Student: The target is a DUF6794 domain-containing protein from Paenibacillus hunanensis: MEKEKIVIDSLNELIDYILEHDLDEATKEKLREMDNTIGLHFSLGMYIRNHYELSDQIRVPNLLLEFKISWIKDEVERSGGNYKDALDSYEFWYPILTLDDEISDHITKKIWKKVRTE

The starting design is a 72-residue minibinder: LLKQIEKTKKKIKKVEKKREKKQRKQFGDPSPGNLAIIIDYLQKTKDPDVMEFIRLTIRLERLRRKLFKLQN

The two are predicted to dock like this:
Amino acid sequence: MEKEKIVIDSLNELIDYILEHDLDEATKEKLREMDNTIGLHFSLGMYIRNHYELSDQIRVPNLLLEFKISWIKDEVERSGGNYKDALDSYEFWYPILTLDDEISDHITKKIWKKVRTE
Amino acid sequence: LLKQIEKTKKKIKKVEKKREKKQRKQFGDPSPGNLAIIIDYLQKTKDPDVMEFIRLTIRLERLRRKLFKLQN
């Protein structure tokens, strides 16, 4: 893809930027009605993947680290286990074929949760 | 334990490839102005490719949780 993507090398800053610049009120209302985010992969998720750099380790190294931390924290909260051990041992990143999908889906979930608590 | 981890990683890769094939179908060109319309369409659609993508996504999430538990 030759199109220039927006680079924001912080997970929270990226989420806040998308909330401020990319979501109109109709979209926020639709998000508030949703019980889950599975269907957002082709809508908000695709938009995020097309317009933001999510996976270039040179351009967004902190975003990628923060994604790992955020994902593992969420999963420990859901499933139990030891957070420190999970950070040291989890090999999720090796199959990077779909890394953009996983990061955008995670961001979409965070945005959905924020919109619901506004 | 190692045998189960490798089996789960193989299943994840197979499901990822199947899901990627279904993702190739274009469902519009998302923009800030049309996101609500696309979301509404996708919530109501009975398109078999969209429904199968959703089923594969759910399976993938379960497998990734299983892998997380096996590694921790």
């Amino acid at each position: 893809m030759e199109k220039e993507k927006i680079v924001i090398d912080s997970l929270n800053e990226l989420i806040d930027y998308i909330l401020e610049h990319d979501l109109d009120e109709a979209t926020k209302e639709k998000l508030r009605e949703m019980d889950n985010t599975i269907g957002l992969h082709f809508s908000l998720g695709m938009y995020i993947r097309n317009h933001y750099e999510l996976s270039d380790q040179i351009r967004v190294p902190n975003l990628l680290l923060e994604f790992k931390i955020s994902w593992i924290k969420d999963e420990v909260e859901r499933s139990g286990g030891n957070y420190k051990d999970a950070l040291d041992s989890y090999e999720f990143w090796y199959p990077i074929l779909t890394l953009d999908d996983e990061i955008s889906d995670h961001i979409t979930k965070k945005i959905w949760k924020k919109v619901r608590t506004e | 334990l190692l045998k189960q981890i490798e089996k789960t990683k193989k299943k994840i890769k197979k499901v990822e490839k199947k899901r990627e094939k279904k993702q190739r179908k274009q469902f519009g060109d998302p923009s800030p102005g049309n996101l609500a319309i696309i979301i509404d369409y996708l919530q109501k659609t009975k398109d078999p490719d969209v429904m199968e993508f959703i089923r594969l996504t759910i399976r993938l999430e379960r497998l990734r949780r299983k892998l997380f538990k096996l590694q921790n």

How does it sit?

Tutor: All structures and binding outcomes here are predictions from modeled complexes, not measurements. The binder has three helices. Helix 1 reaches target H41, F42 and E102, and the following loop rests P30 and P32 against target Y47. Helix 2 covers target L40, S43 and L44, while helix 3 runs from target I38 to A86.

Student: Each round mutates the incumbent, the best binder so far. Does P30->S with I54->L give a stronger or weaker binder?

Tutor: A weaker one, by prediction, so the start stays. P30 lies against target M46 and Y47, and helix 3's I54 against target I38. The variant cannot be placed reliably, so contacts cannot say which mutation hurts.

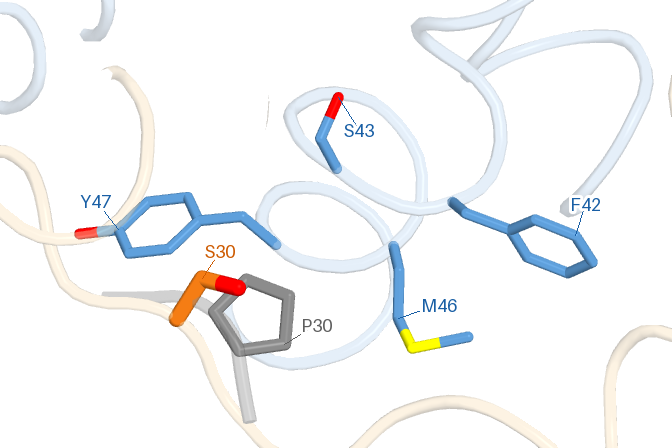
P30->S near target M46 and Y47, with the old side chain gray, the new one orange and target residues blue. Here and below, any dashes link polar atoms that lie close in one sampled model; the description keeps to bonds found in a majority of the models.

Student: How would the binder fare with D29->E, Q71->L and N72->Q?

Tutor: It is predicted to do better and becomes the incumbent. Near the end of helix 3, Q71 only grazes target S89, whereas leucine settles against S89, F92 and W93. Binder L67 also gains target W93. Loop position 29 still has no steady partner, and 72 stays on target A86 but loses its backbone hydrogen bond. Covering aromatic surface with leucine is the likeliest benefit, though it is not isolated.

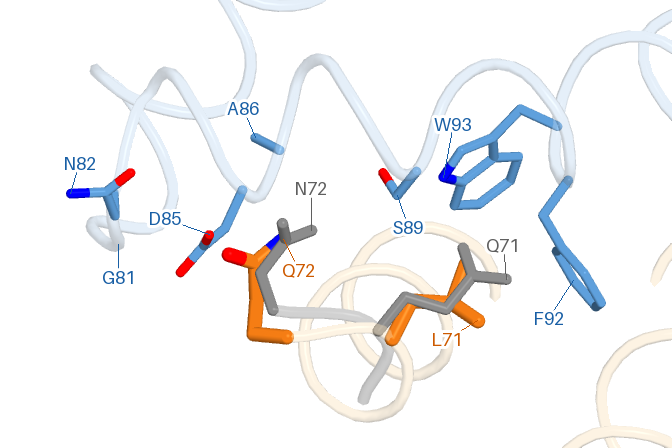
N72->Q and Q71->L beside target A86, S89, F92 and W93.

Student: True or false: L35->S with Q43->I weakens binding.

Tutor: True in the model, so both are dropped. In helix 2, L35 rests on target S43 and L44, while the small, polar serine only brushes T27 and K30. Position 43 loses its faint contacts. The pose shifts and the binder's loop prolines lose contacts too, suggesting that L35 helps seat this region.

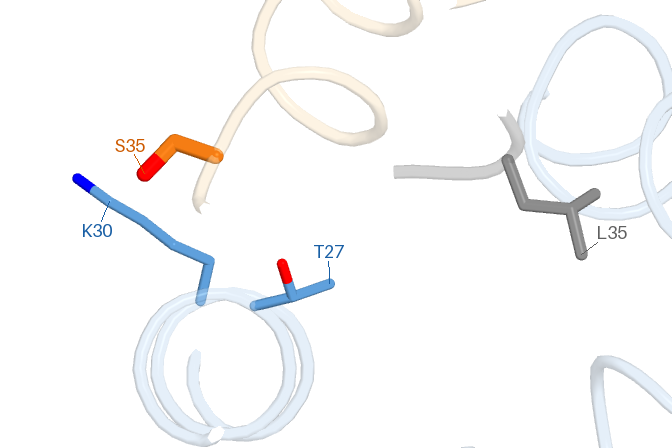
L35->S near target T27 and K30, with the old binder laid onto the new pose.

Student: Is a variant with Q23->R, F27->L and I39->L likely to gain or lose affinity?

Tutor: Neither; predicted affinity holds, and the incumbent stays. In helix 1, position 23 moves from target H41 to M46, and 27 lets go of target F42. In helix 2, L39 keeps target M34 and L40 and adds K30 and S43. Gains and losses may cancel.

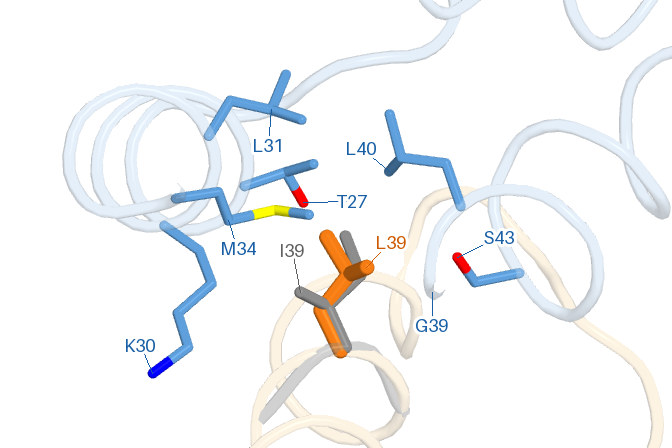
I39->L among target K30, M34, L40 and S43.

Student: Do Q43->K and F68->L improve binding?

Tutor: Yes, predicted binding rises, and both carry forward. Lysine turns marginal position 43 into a salt bridge with target E33. In helix 3, the smaller L68 keeps target E75, A86 and W93 but gives up V76 and S79. The new charge pair plausibly outweighs that lost packing.

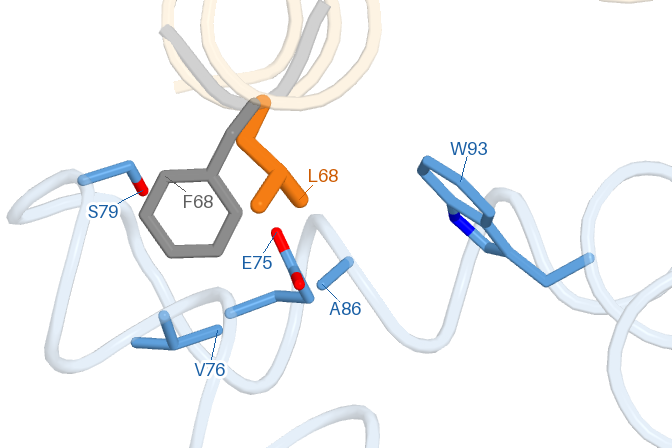
F68->L near target E75, V76, S79, A86 and W93, with the old binder laid onto the new pose.

Student: Would T57->K with L68->F bind better or worse?

Tutor: Better, as computed, making this the incumbent. In helix 3, position 57 trades contact with target I38 for a salt bridge to D105. The restored F68 ring again reaches target V76 and S79, and binder K13 pairs with target D101. Either mutation, or both, could be responsible.

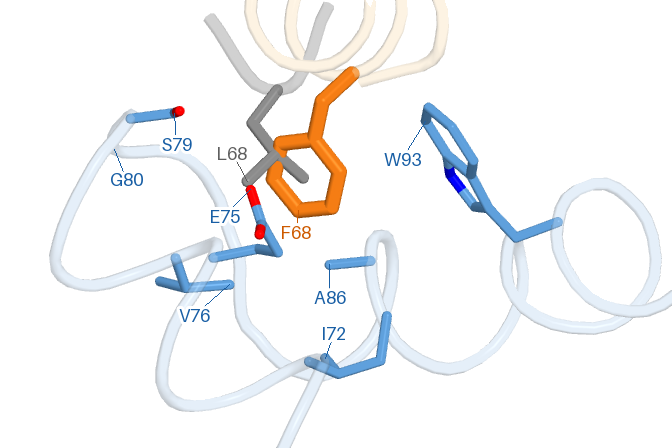
L68->F among target E75, V76, S79, A86 and W93.

Student: Which describes E16->F with Q72->E: stronger or weaker?

Tutor: Weaker in the prediction, so neither is kept. Helix 1's E16 hydrogen-bonds to target H41 and pairs with R49. Phenylalanine touches target H41 and F42 but can make neither polar bond, which may cost more than removing a negative charge near target D101 saves. Meanwhile, E72 slips off target A86.

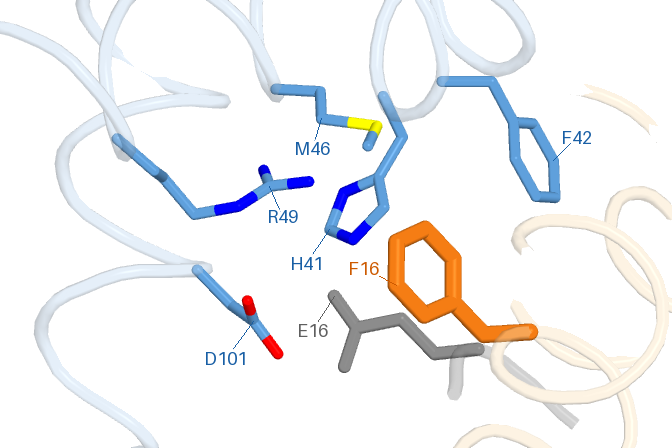
E16->F near target H41, F42, R49 and D101.

Student: Were the binder to carry K13->G and R19->A, how would it fare?

Tutor: It is expected to be on par, and the incumbent stands. Glycine gives up the salt bridge to target D101, while alanine still touches target F42 as arginine does. Neither long side chain on helix 1 appears essential.

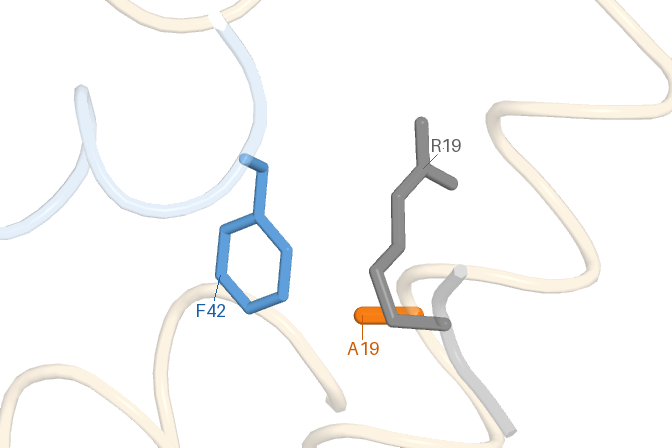
R19->A beside target F42.

Student: True or false: E16->D, L35->Y and L67->A make a weaker binder.

Tutor: True, it is predicted to be far weaker and is discarded. The shorter D16 keeps target H41 but loses the bridge to R49. A67 keeps target W93 but loses F92. Y35 adds target L23 and T27, yet binder P30 comes off target Y47, so the larger ring may disturb the loop. The blame cannot be divided among the three.

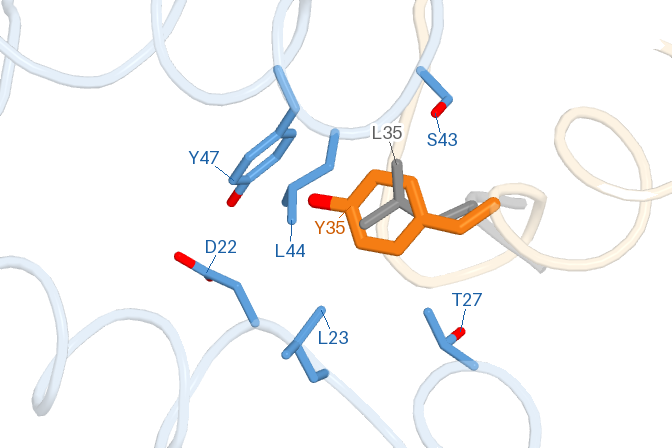
L35->Y among target L23, T27, S43, L44 and Y47.

Student: Should A36->S with F68->K gain or lose affinity?

Tutor: The model has it losing affinity, so the incumbent remains. Serine preserves alanine's contacts with target A26 and T27. Lysine keeps only target W93 from the broad patch under F68, and binder L71 loses that tryptophan. Position 68 probably needs hydrophobic bulk, which phenylalanine and leucine both offer.

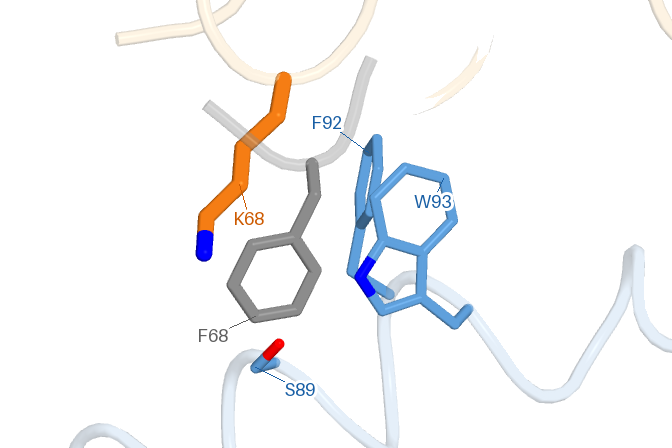
F68->K near target S89, F92 and W93, with the old binder laid onto the new pose.

Student: Does I38->E with F53->L bind better?

Tutor: No, predicted binding is far worse, and both are rejected. Helix 2's I38 sits on target S43, whereas glutamate hardly engages it, and binder L35 loses that contact too. Helix 3's L53 keeps phenylalanine's partners, target H41 and F42. An unpaired charge at the interface is the likelier culprit, although losing the ring may contribute.

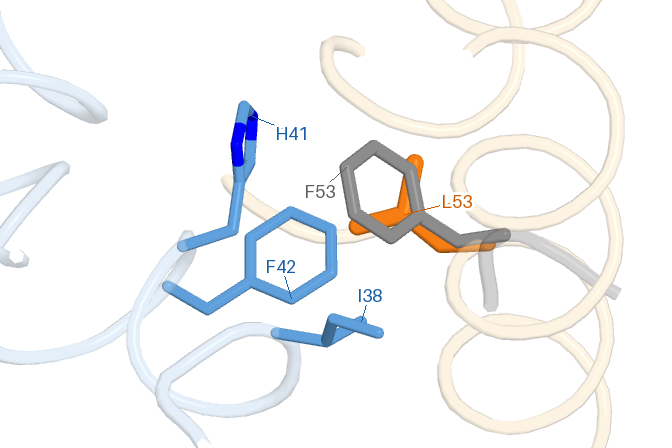
F53->L beside target I38, H41 and F42.

Student: Would L2->M with Q23->W do better or worse than the incumbent?

Tutor: Far worse, by prediction, so it is set aside. M2 keeps target F92 and adds I96. W23 keeps target F42 and adds M46, but loses glutamine's hydrogen bond to the F42 backbone. Binder L35 and L42 lose target Y47 and F42, respectively. Since an earlier round tolerates arginine at 23, the trouble may be tryptophan's rigid bulk unsettling helix 2.

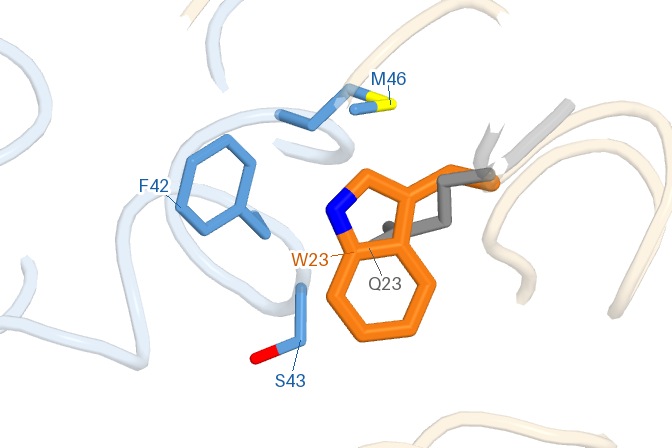
Q23->W near target F42, S43 and M46.

Student: Is the binder stronger or weaker with I39->E and L42->E?

Tutor: Much weaker in the model, so neither stays. I39 contacts target L40, and L42 contacts target F42 and S43. E39 still reaches target L40, plus K30 and M34, but E42 only skims the surface. Moving two carboxylates from water onto this largely nonpolar patch is probably costly.

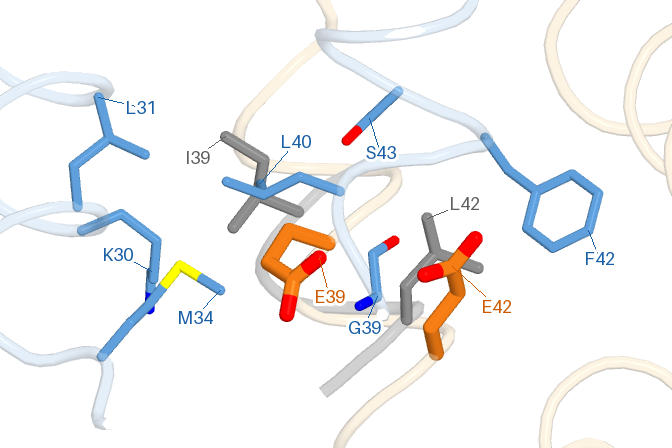
I39->E and L42->E near target K30, M34, L40, F42 and S43.

Student: How would K13->R with R65->Q fare?

Tutor: About level, as computed, leaving the incumbent in place. R13 loses the salt bridge to target D101. In helix 3, Q65 removes a positive charge near target R78 and hydrogen-bonds to its backbone and to target S79. These changes may offset each other, or both may matter little.

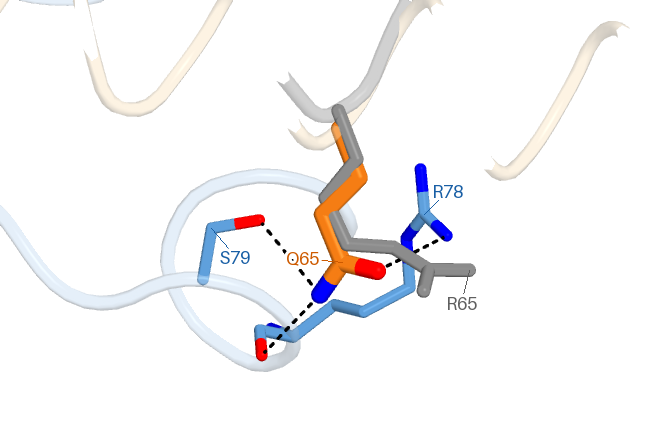
R65->Q beside target R78 and S79.

Student: True or false: F53->A with R65->T weakens binding.

Tutor: True, according to the prediction, and both are dropped. Alanine keeps target F42 but loses H41, while T65 replaces a like-charge encounter with a hydrogen bond to target R78. That exchange looks harmless, so the missing ring at 53 is the more plausible cause.

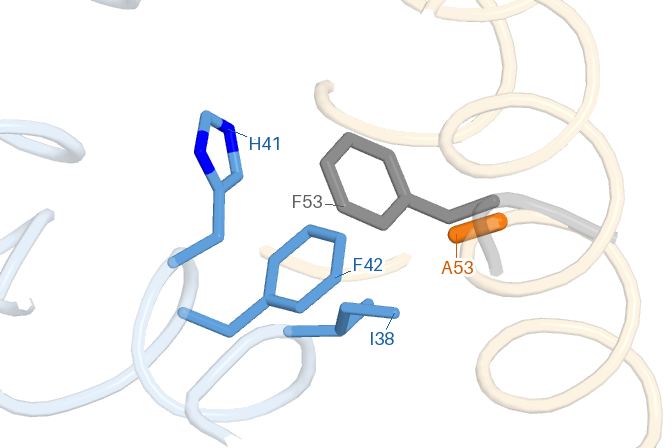
F53->A beside target I38, H41 and F42.

Student: Would E20->W with P30->L gain or lose affinity?

Tutor: It is expected to lose affinity, so the incumbent holds. In helix 1, W20 keeps target M46 but gives up F42 and the salt bridge to R49. L30 retains proline's partners, target M46 and Y47, although binder E29 loses a hydrogen bond to target N50. The lost charge pair or a looser loop could explain it.

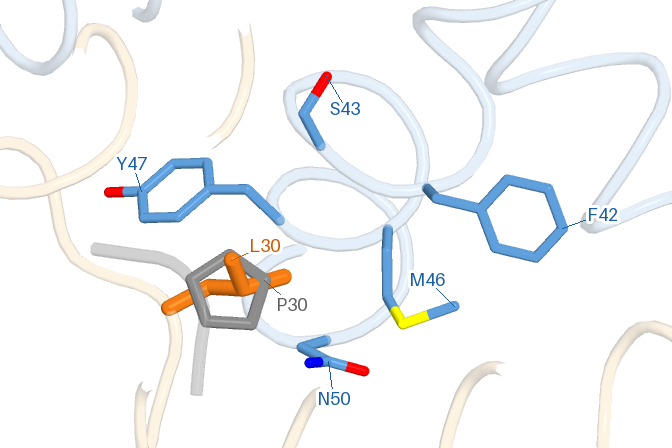
P30->L near target M46, Y47 and N50.

Student: Do P32->W and L42->A improve binding?

Tutor: No, modeled binding is far worse, and neither is kept. W32 touches target D22 but loses proline's contact with Y47. A42 loses leucine's hold on target F42 and S43. Both losses of packing may matter.

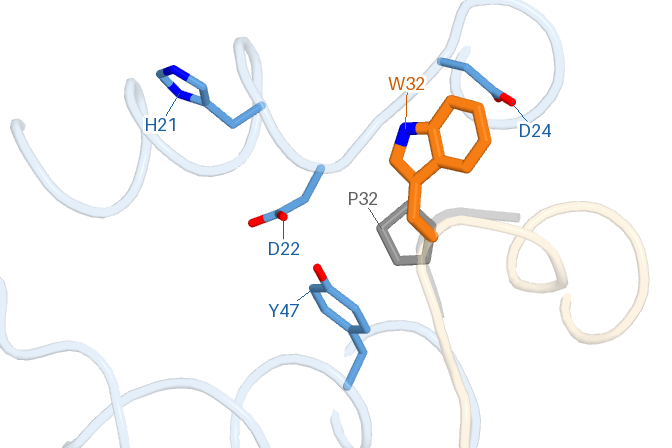
P32->W near target D22 and Y47.

Student: Which design is best overall?

Tutor: The incumbent from round six: LLKQIEKTKKKIKKVEKKREKKQRKQFGEPSPGNLAIIIDYLKKTKDPDVMEFIRLKIRLERLRRKLFKLLQ

It carries D29->E, Q43->K, T57->K, Q71->L and N72->Q, with F68 restored. It is predicted to bind far better than the start, with a confidently modeled interface.

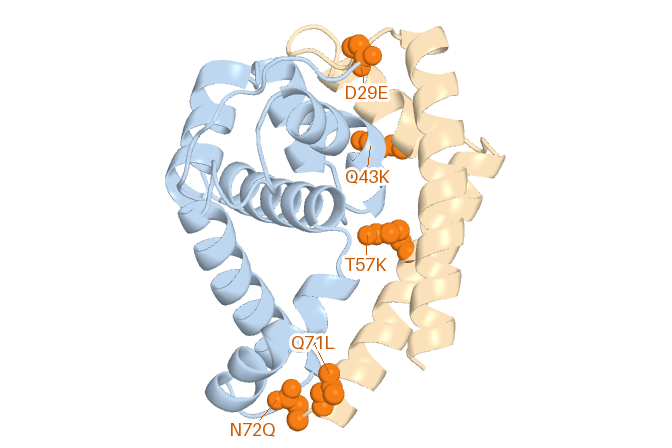
The final complex, with the target pale blue, the binder pale orange and side chains that differ from the start as orange spheres.

Student: What does this target want from a binder?

Tutor: Mutations come in groups here, so individual roles are inferred, but the predictions favor two hydrophobic regions. In one, binder L35, I38, L42, F53 and isoleucine or leucine at 39 cover the target from L40 to Y47, beside loop prolines 30 and 32. In the other, L67, L71 and a bulky nonpolar residue at 68, phenylalanine in the best design, gather around target W93.

Around these, the predictions favor complementary charges: binder lysines at 43 and 57 for target E33 and D105, and glutamates at 16 and 20 for target R49. Binder positions 13, 19 and 65 seem tolerant. The changes to avoid are charges in the hydrophobic regions, small residues at 35, 42, 53 or 67, and large aromatics at 16, 20, 23, 32 or 35, even where they add contacts.